Substitutions in a nanobody against a bacterial NUDIX protein

Our target is a putative NUDIX family NTP pyrophosphohydrolase from bacteria: MLTGTRIAILTLSMAKQSAGILLYRRKDEQLEVFLAHPGGPFWAKKDAGSWSVPKGEYEEGEAPLQAAIREFEEETGYRPSGDFMQLSTIRQKGHKTVHCWAVAGDLDADSIVSNEFEMEWPPHSGKMRSFPEIDRAAWFPVDMAREKINERQAGFIDELIKRIDE

Our starting nanobody, numbered sequentially rather than by an antibody scheme, is: EVQLVESGGGLVQAGGSLRLSCAASGRTFSNIRLGWFRQAPGKERTFVARINWARGFTYYADSVKGRFTISRDNAKNTVYLQMNSLKPEDTAIYYCAAKILRGDHNYTTYWGQGTQVTVSS

A model of the two together, with the target as the first chain:
């Protein structure tokens, strides 16, 4: 072992913060929001309650809004800009805090190029397979978005509706 | 399992340069999110720079923008941090980190052991 050279040691995950963007638009007088669906074999057949705002974990030293913009860009290729409306922070399973901002924007959901991840599949097969992190994305009218989104995130939709027309 | 091997730390005079390397080994890493963090004495570990493996987008803490450059070598599964115009305030242990999405869509973060960077006046 030389100075400046290290072999990594797996560490336990620390308490985590995530930040995300609820991108919204108006189309034909309807308020729509952009949601993403998780890829991989555990999620492939699930729909209602399985969608999420694009979000990701960030570490200290990065402002949460900057992390939200970065994570959205990393997942979608689209960099949100404009007037960000901070939504109420939520908690999710595993000591995760989720910060979220709503902002107006428009992107082509069919043009998204997802990052991939690898996992052993089938279980105990010895076979490593690649799957997209996001296997599909779409714009939903807000009433449909409430049915699609993870129930812990549904409050983001409700808060947007309440505040955007005030 | 992911192993991270850091190198390139040391002592340098203010205004000087260093290049840190972090080699990732283990699984195939087509979508590893690699980055650099640092911890100054008595302070919490903070973000320095990150590169998105698939798209190549780079992100920097405000304190290092314009002085530090993160880059990657896909063939070697290695990320680099070129540190120019170093200041005593950059003195810290620099950690490489890999953030990997698991099949349950939870992330695991792997940390290197760190490499000391000391910037003298």

The structures and binding effects here may be plausible, but all are computed, not measured.

We begin with Asn106Ser, in the binder's CDR3. Against the target, this variant is predicted to perform better than the starting design. Asparagine only grazes target Lys96, and serine only grazes target Glu57, so the local contacts explain little. Farther away, binder Phe47 gains a backbone hydrogen bond with target Gly61. We keep Ser106, and this becomes the running best.

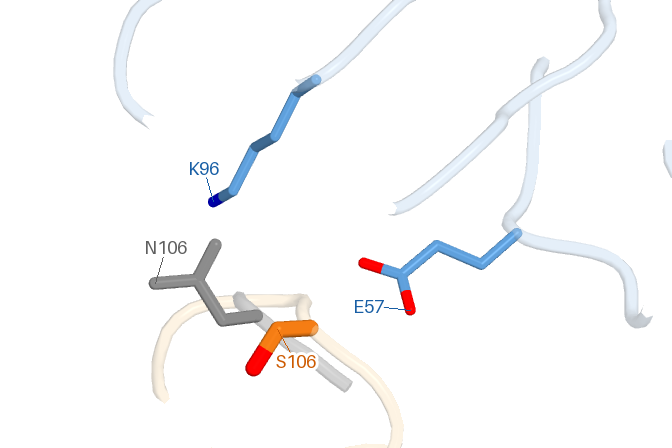
Asn106Ser, with the old side chain in gray, the new one in orange, and target Glu57 and Lys96 in blue. In every panel, a dashed line is a polar contact in that particular model; only those that persist from model to model count as bonds in the text.

Once Arg55Gln in CDR2 and Leu101Met in CDR3 are made together, the modelled interaction is strengthened. Glutamine keeps arginine's hydrogen bonds to the backbone of target Glu74 and Val113, a job that needs no charge. Methionine, like leucine, rests against target Phe117 and Glu133. Binder Asn52 also gains a hydrogen bond to target Asn115. This trial cannot divide the credit, and both substitutions go forward.

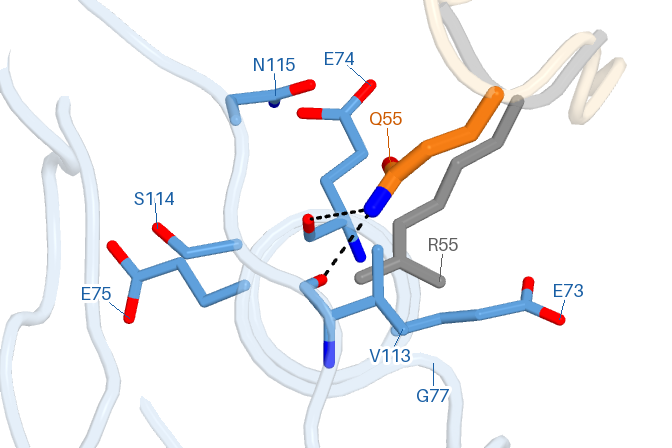
Arg55Gln among target residues including Glu74, Val113 and Asn115.

The Asn52Ile change, in CDR2, is predicted to hurt binding badly. Isoleucine still touches target Glu74 but cannot hydrogen-bond to Asn115, and binder Arg50 loses its salt bridge to target Glu71. A branched, greasy side chain may fit this polar spot poorly, though no single lost contact clearly explains so large a drop. Asn52 stays.

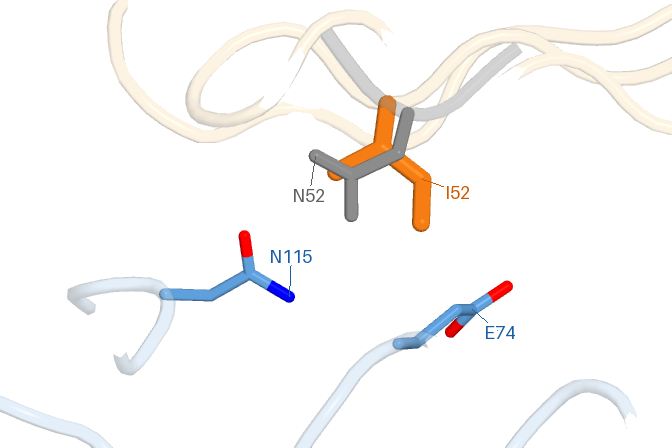
Asn52Ile beside target Glu74 and Asn115.

Where Thr28Phe is made, in CDR1, the predicted affinity climbs. Threonine brushes target Glu118, while phenylalanine has no lasting contact, so the benefit is presumably indirect. Binder Asn31 gains a hydrogen bond to target Glu133, and binder Lys99 leaves target Glu57 for a salt bridge with Glu59. The bond from binder Asn52 to target Asn115 disappears, suggesting that it is dispensable. Phe28 joins the running best.

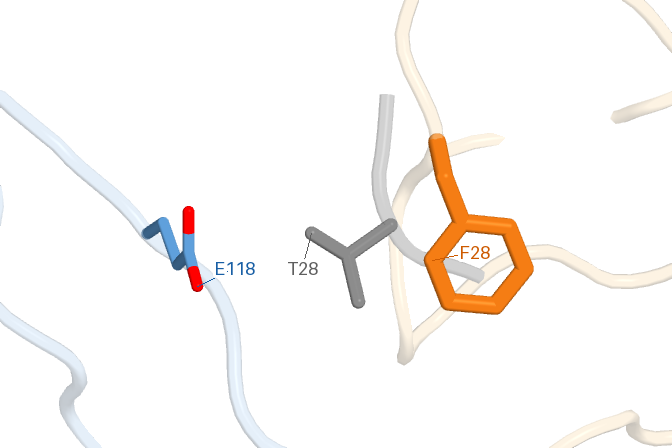
Thr28Phe with target Glu118.

Now look at Phe57His, in CDR2. The prediction is sharply reduced binding. Phenylalanine lies against target Glu73, Glu74 and Gly77, whereas histidine only skims Val113, and the binder shifts on the target. Even glutamates offer nonpolar carbon atoms, and the smaller, more polar ring probably covers them less well. We keep Phe57.

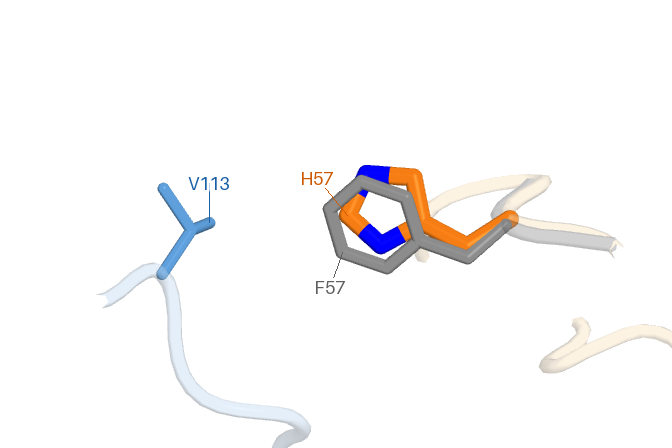
Phe57His near target Val113, with the old binder laid onto the new pose.

Next comes Arg33Tyr, in CDR1, which is expected to bind far more loosely than the running best. Arginine forms salt bridges with target Glu74 and Glu133. Tyrosine touches Glu74 and hydrogen-bonds to target Asn115, but a neutral ring apparently cannot replace a positive charge between acidic groups. Arg33 stays.

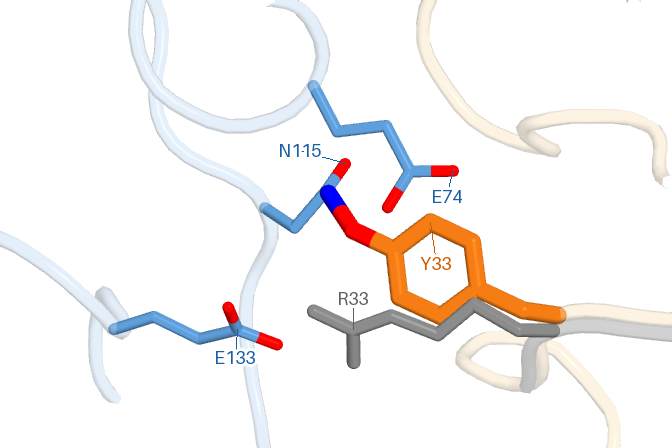
Arg33Tyr with target Glu74, Asn115 and Glu133.

Against the target, the Arg50Gln variant is predicted to perform about on par with the running best. This CDR2 arginine pairs with target Glu71 and Glu74, but also presses against the positive charge of target Arg70. Glutamine makes a hydrogen bond to Glu74 instead, so lost attraction and relieved repulsion may roughly cancel. With no clear gain, we keep Arg50.

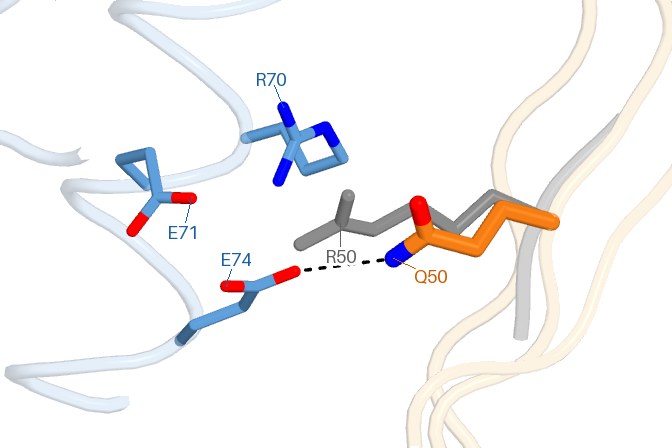
Arg50Gln with target Arg70, Glu71 and Glu74.

Once Phe57Tyr and the CDR3 substitution Gly103His are made, the modelled interaction is severely undermined. Tyrosine loses phenylalanine's hold on target Glu73, Glu74 and Gly77, and the binder moves. Histidine leans on target Met119, where glycine only brushed Phe42, Phe117 and Met119. The extra hydroxyl, the extra bulk in the loop, or both could be responsible. Neither goes forward.

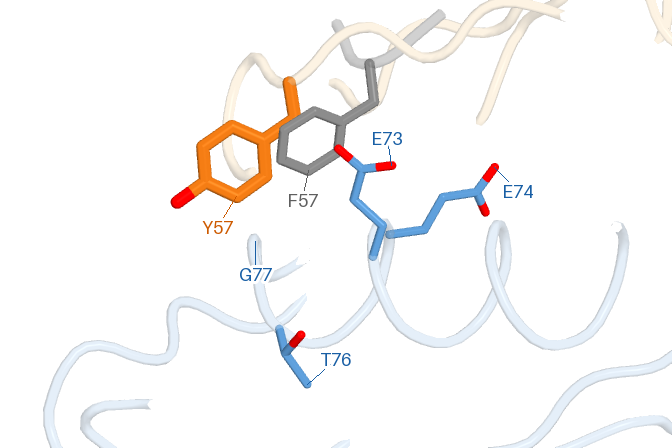
Phe57Tyr with target Glu73, Glu74, Thr76 and Gly77.

The combination of Arg50Gly and Asn52Leu, both in CDR2, hurts predicted binding. Glycine gives up the salt bridges to target Glu71 and Glu74 and offers nothing in their place. Leucine keeps asparagine's contact with Glu74 and also touches target Asn115. Removing polar groups beside the acidic helix is a plausible cost, but we cannot separate the substitutions, and we drop both.

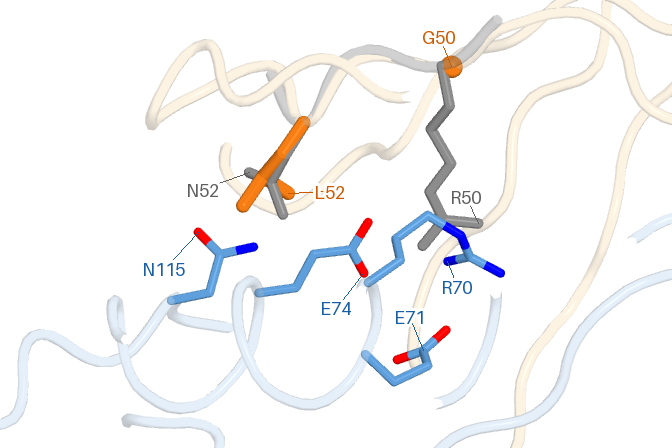
Arg50Gly and Asn52Leu with target Arg70, Glu71, Glu74 and Asn115.

Where Tyr107Arg is made, in CDR3, the computed affinity slips. Tyrosine lies against target Glu57, while arginine forms a salt bridge with Glu71. Elsewhere, binder Gln55 loses its bond to the backbone of target Val113. Even on an acidic surface, it seems, a new charge pair need not repay lost packing. Tyr107 stays.

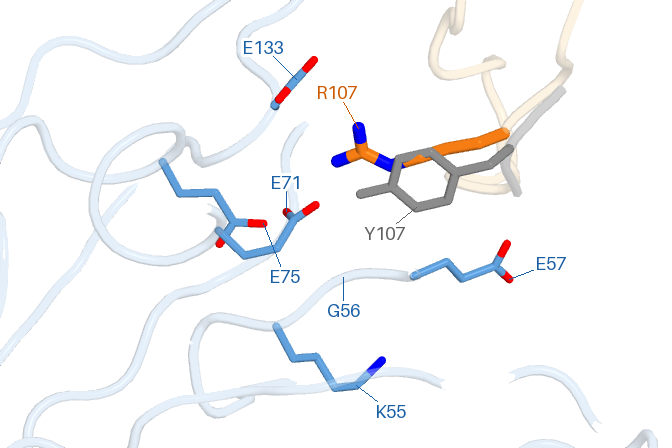
Tyr107Arg among target residues including Lys55, Glu57 and Glu71.

Now consider Met101Leu, which restores the original CDR3 residue. It is predicted to reduce binding. In the running best, methionine touches target Glu133, and leucine touches Phe117 as well, so these contacts do not explain the loss. The trial does isolate half of our earlier pair, and it supports keeping Met101 in this background.

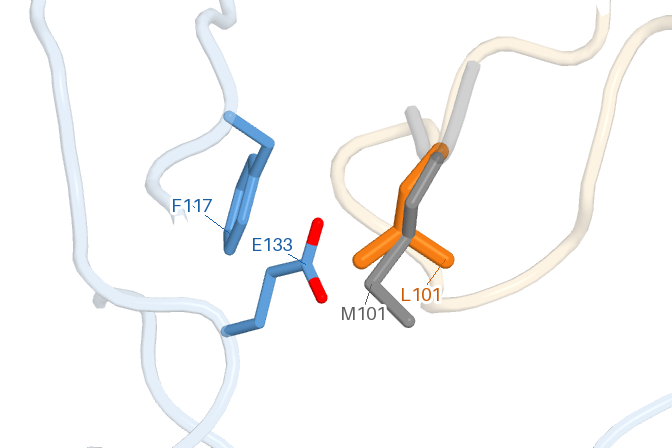
Met101Leu with target Phe117 and Glu133.

Take Ser30Gln in CDR1 together with Tyr59Leu in CDR2: the expected binding is much looser than for the running best. Serine only grazes target Glu116, and glutamine finds no stable partner. Tyrosine lies along target Arg70, Glu73 and Glu74 and hydrogen-bonds to Glu73, whereas leucine touches Glu62 and Arg70 and has no hydroxyl to offer. The binder repositions, and its Arg33 loses the salt bridge to target Glu133. Losing tyrosine looks the likelier cause, though this trial does not isolate it. We keep neither.

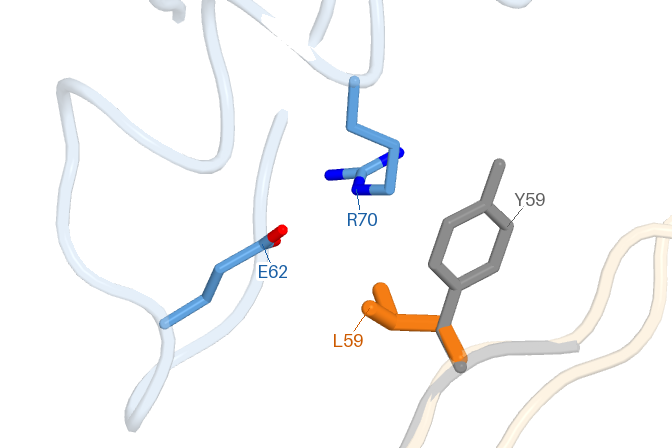
Tyr59Leu with target Glu62 and Arg70, the old binder laid onto the new pose.

Against the target, the Ser30Val variant is predicted to perform worse than the running best. A faint contact with target Glu116 becomes a faint one with Glu118. Next door, binder Asn31 loses its hydrogen bond to target Glu133, so the branched valine may be disturbing CDR1. Ser30 stays.

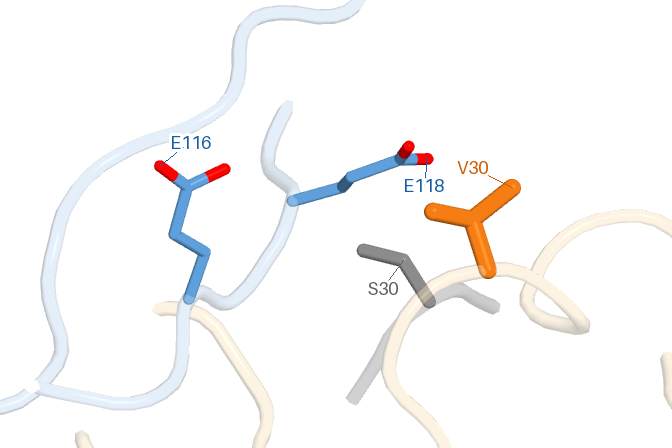
Ser30Val with target Glu116 and Glu118.

Once Gln55Arg and Gly103Pro are made, the computed interaction is greatly weakened. In CDR2, arginine bonds to the backbone of target Val113 and touches Gly77, but lacks glutamine's bond to the Glu74 backbone. In CDR3, proline settles against target Met119, which glycine only skimmed. Proline restricts the backbone, and this loop may need glycine's freedom, but both replacements of Gly103 come paired with another substitution. The running best is unchanged.

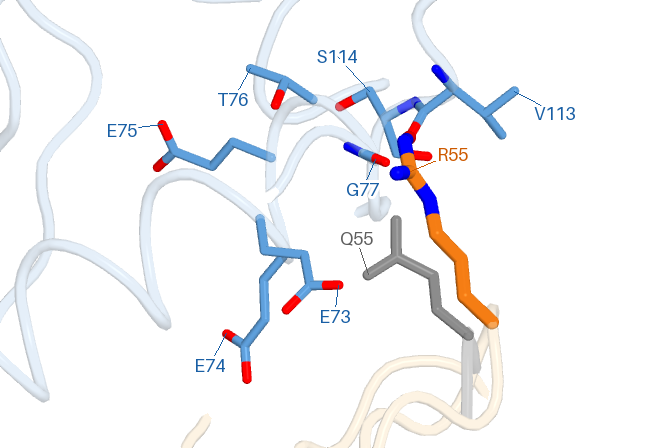
Gln55Arg among target residues including Glu74, Gly77 and Val113.

The His105Val change, in CDR3, does heavy damage to predicted binding. Histidine sits against target Pro38 and Glu133 and hydrogen-bonds to the backbone of Gly39. Valine, shorter and nonpolar, keeps none of this, and the pose changes. Histidine appears to anchor this loop, and we retain it.

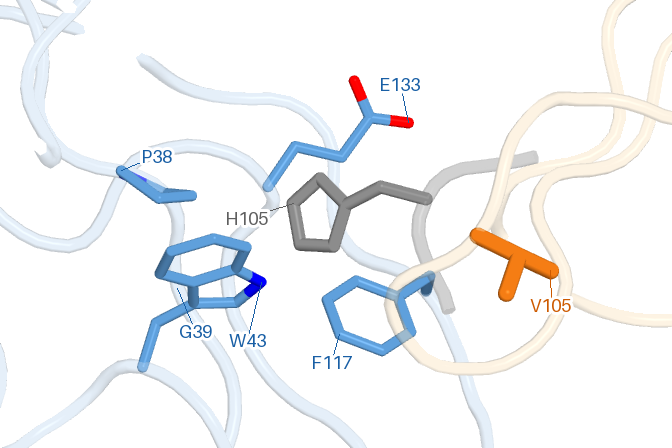
His105Val among target residues including Pro38, Gly39 and Glu133.

Where Arg50Lys is made, the modelled affinity falls steeply. Lysine stays against target Arg70 but loses the salt bridges to Glu71 and Glu74, so it seems to keep the repulsion without the reward. Recall that neutral glutamine is tolerated here. A polar contact with target Glu74 probably matters more than charge alone. Arg50 stays.

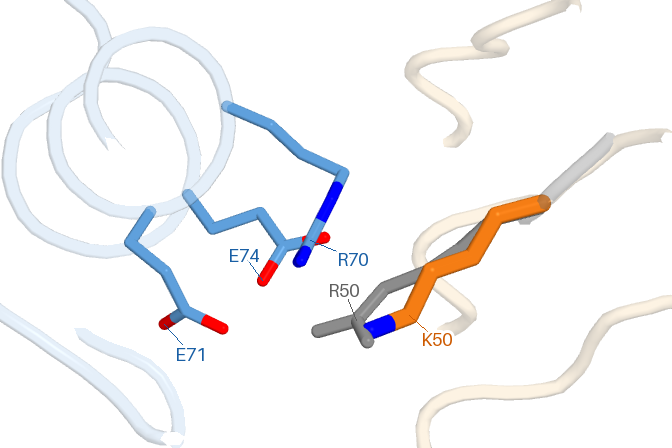
Arg50Lys with target Arg70, Glu71 and Glu74.

Now look at Arg27Ser, in CDR1. The prediction is reduced binding. Arginine lightly touches target Glu118 and Met128, and serine has no persistent contact. Longer-range attraction to the acidic target may contribute, but such faint contacts leave the reason uncertain. We keep Arg27.

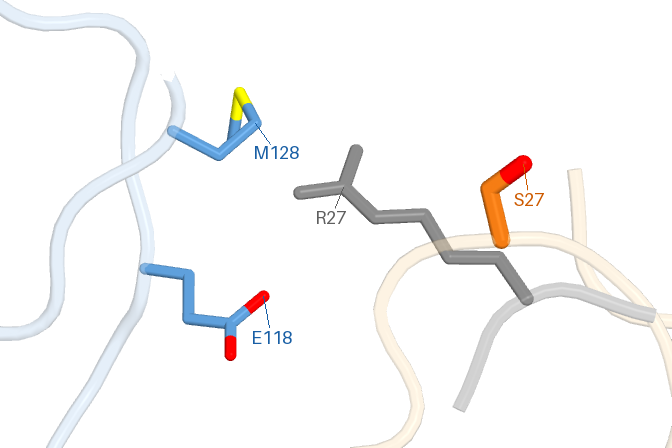
Arg27Ser with target Glu118 and Met128.

The best design overall carries Thr28Phe, Arg55Gln, Leu101Met and Asn106Ser. It is predicted to bind far better than the start, with a confidently modelled interface.

Its sequence is: EVQLVESGGGLVQAGGSLRLSCAASGRFFSNIRLGWFRQAPGKERTFVARINWAQGFTYYADSVKGRFTISRDNAKNTVYLQMNSLKPEDTAIYYCAAKIMRGDHSYTTYWGQGTQVTVSS

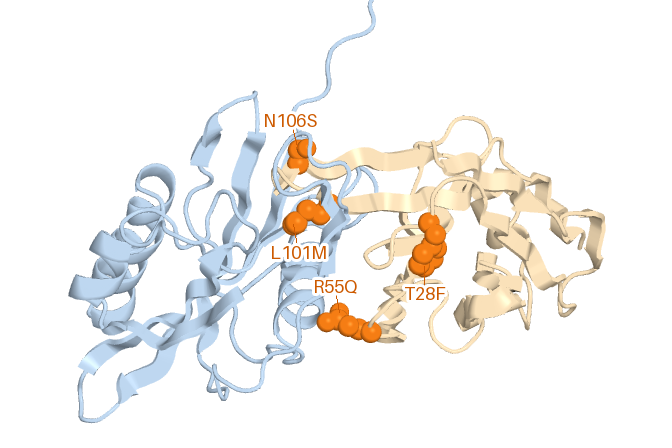
The final complex, with the target in pale blue, the binder in pale orange, and side chains that differ from the start as orange spheres.

So what does this target want from a binder? The predictions favor arginine at binder position 33, bridging target Glu74 and Glu133, and histidine at 105, reaching the backbone of target Gly39. Along the target's acidic helix, they favor phenylalanine at binder position 57, probably tyrosine at 59, asparagine at 52, and arginine or glutamine at 50. They also prefer the binder's Met101 and, for less clear reasons, its peripheral Arg27, Phe28, Ser30 and Ser106. Support for binder Gln55 and Gly103 comes only from paired substitutions.

The predictions argue against lysine at binder position 50, isoleucine at 52, histidine at 57 and arginine in place of Tyr107. Acidic as this surface is, they favor positive charge where it can pair well, and ring side chains kept where they already fit.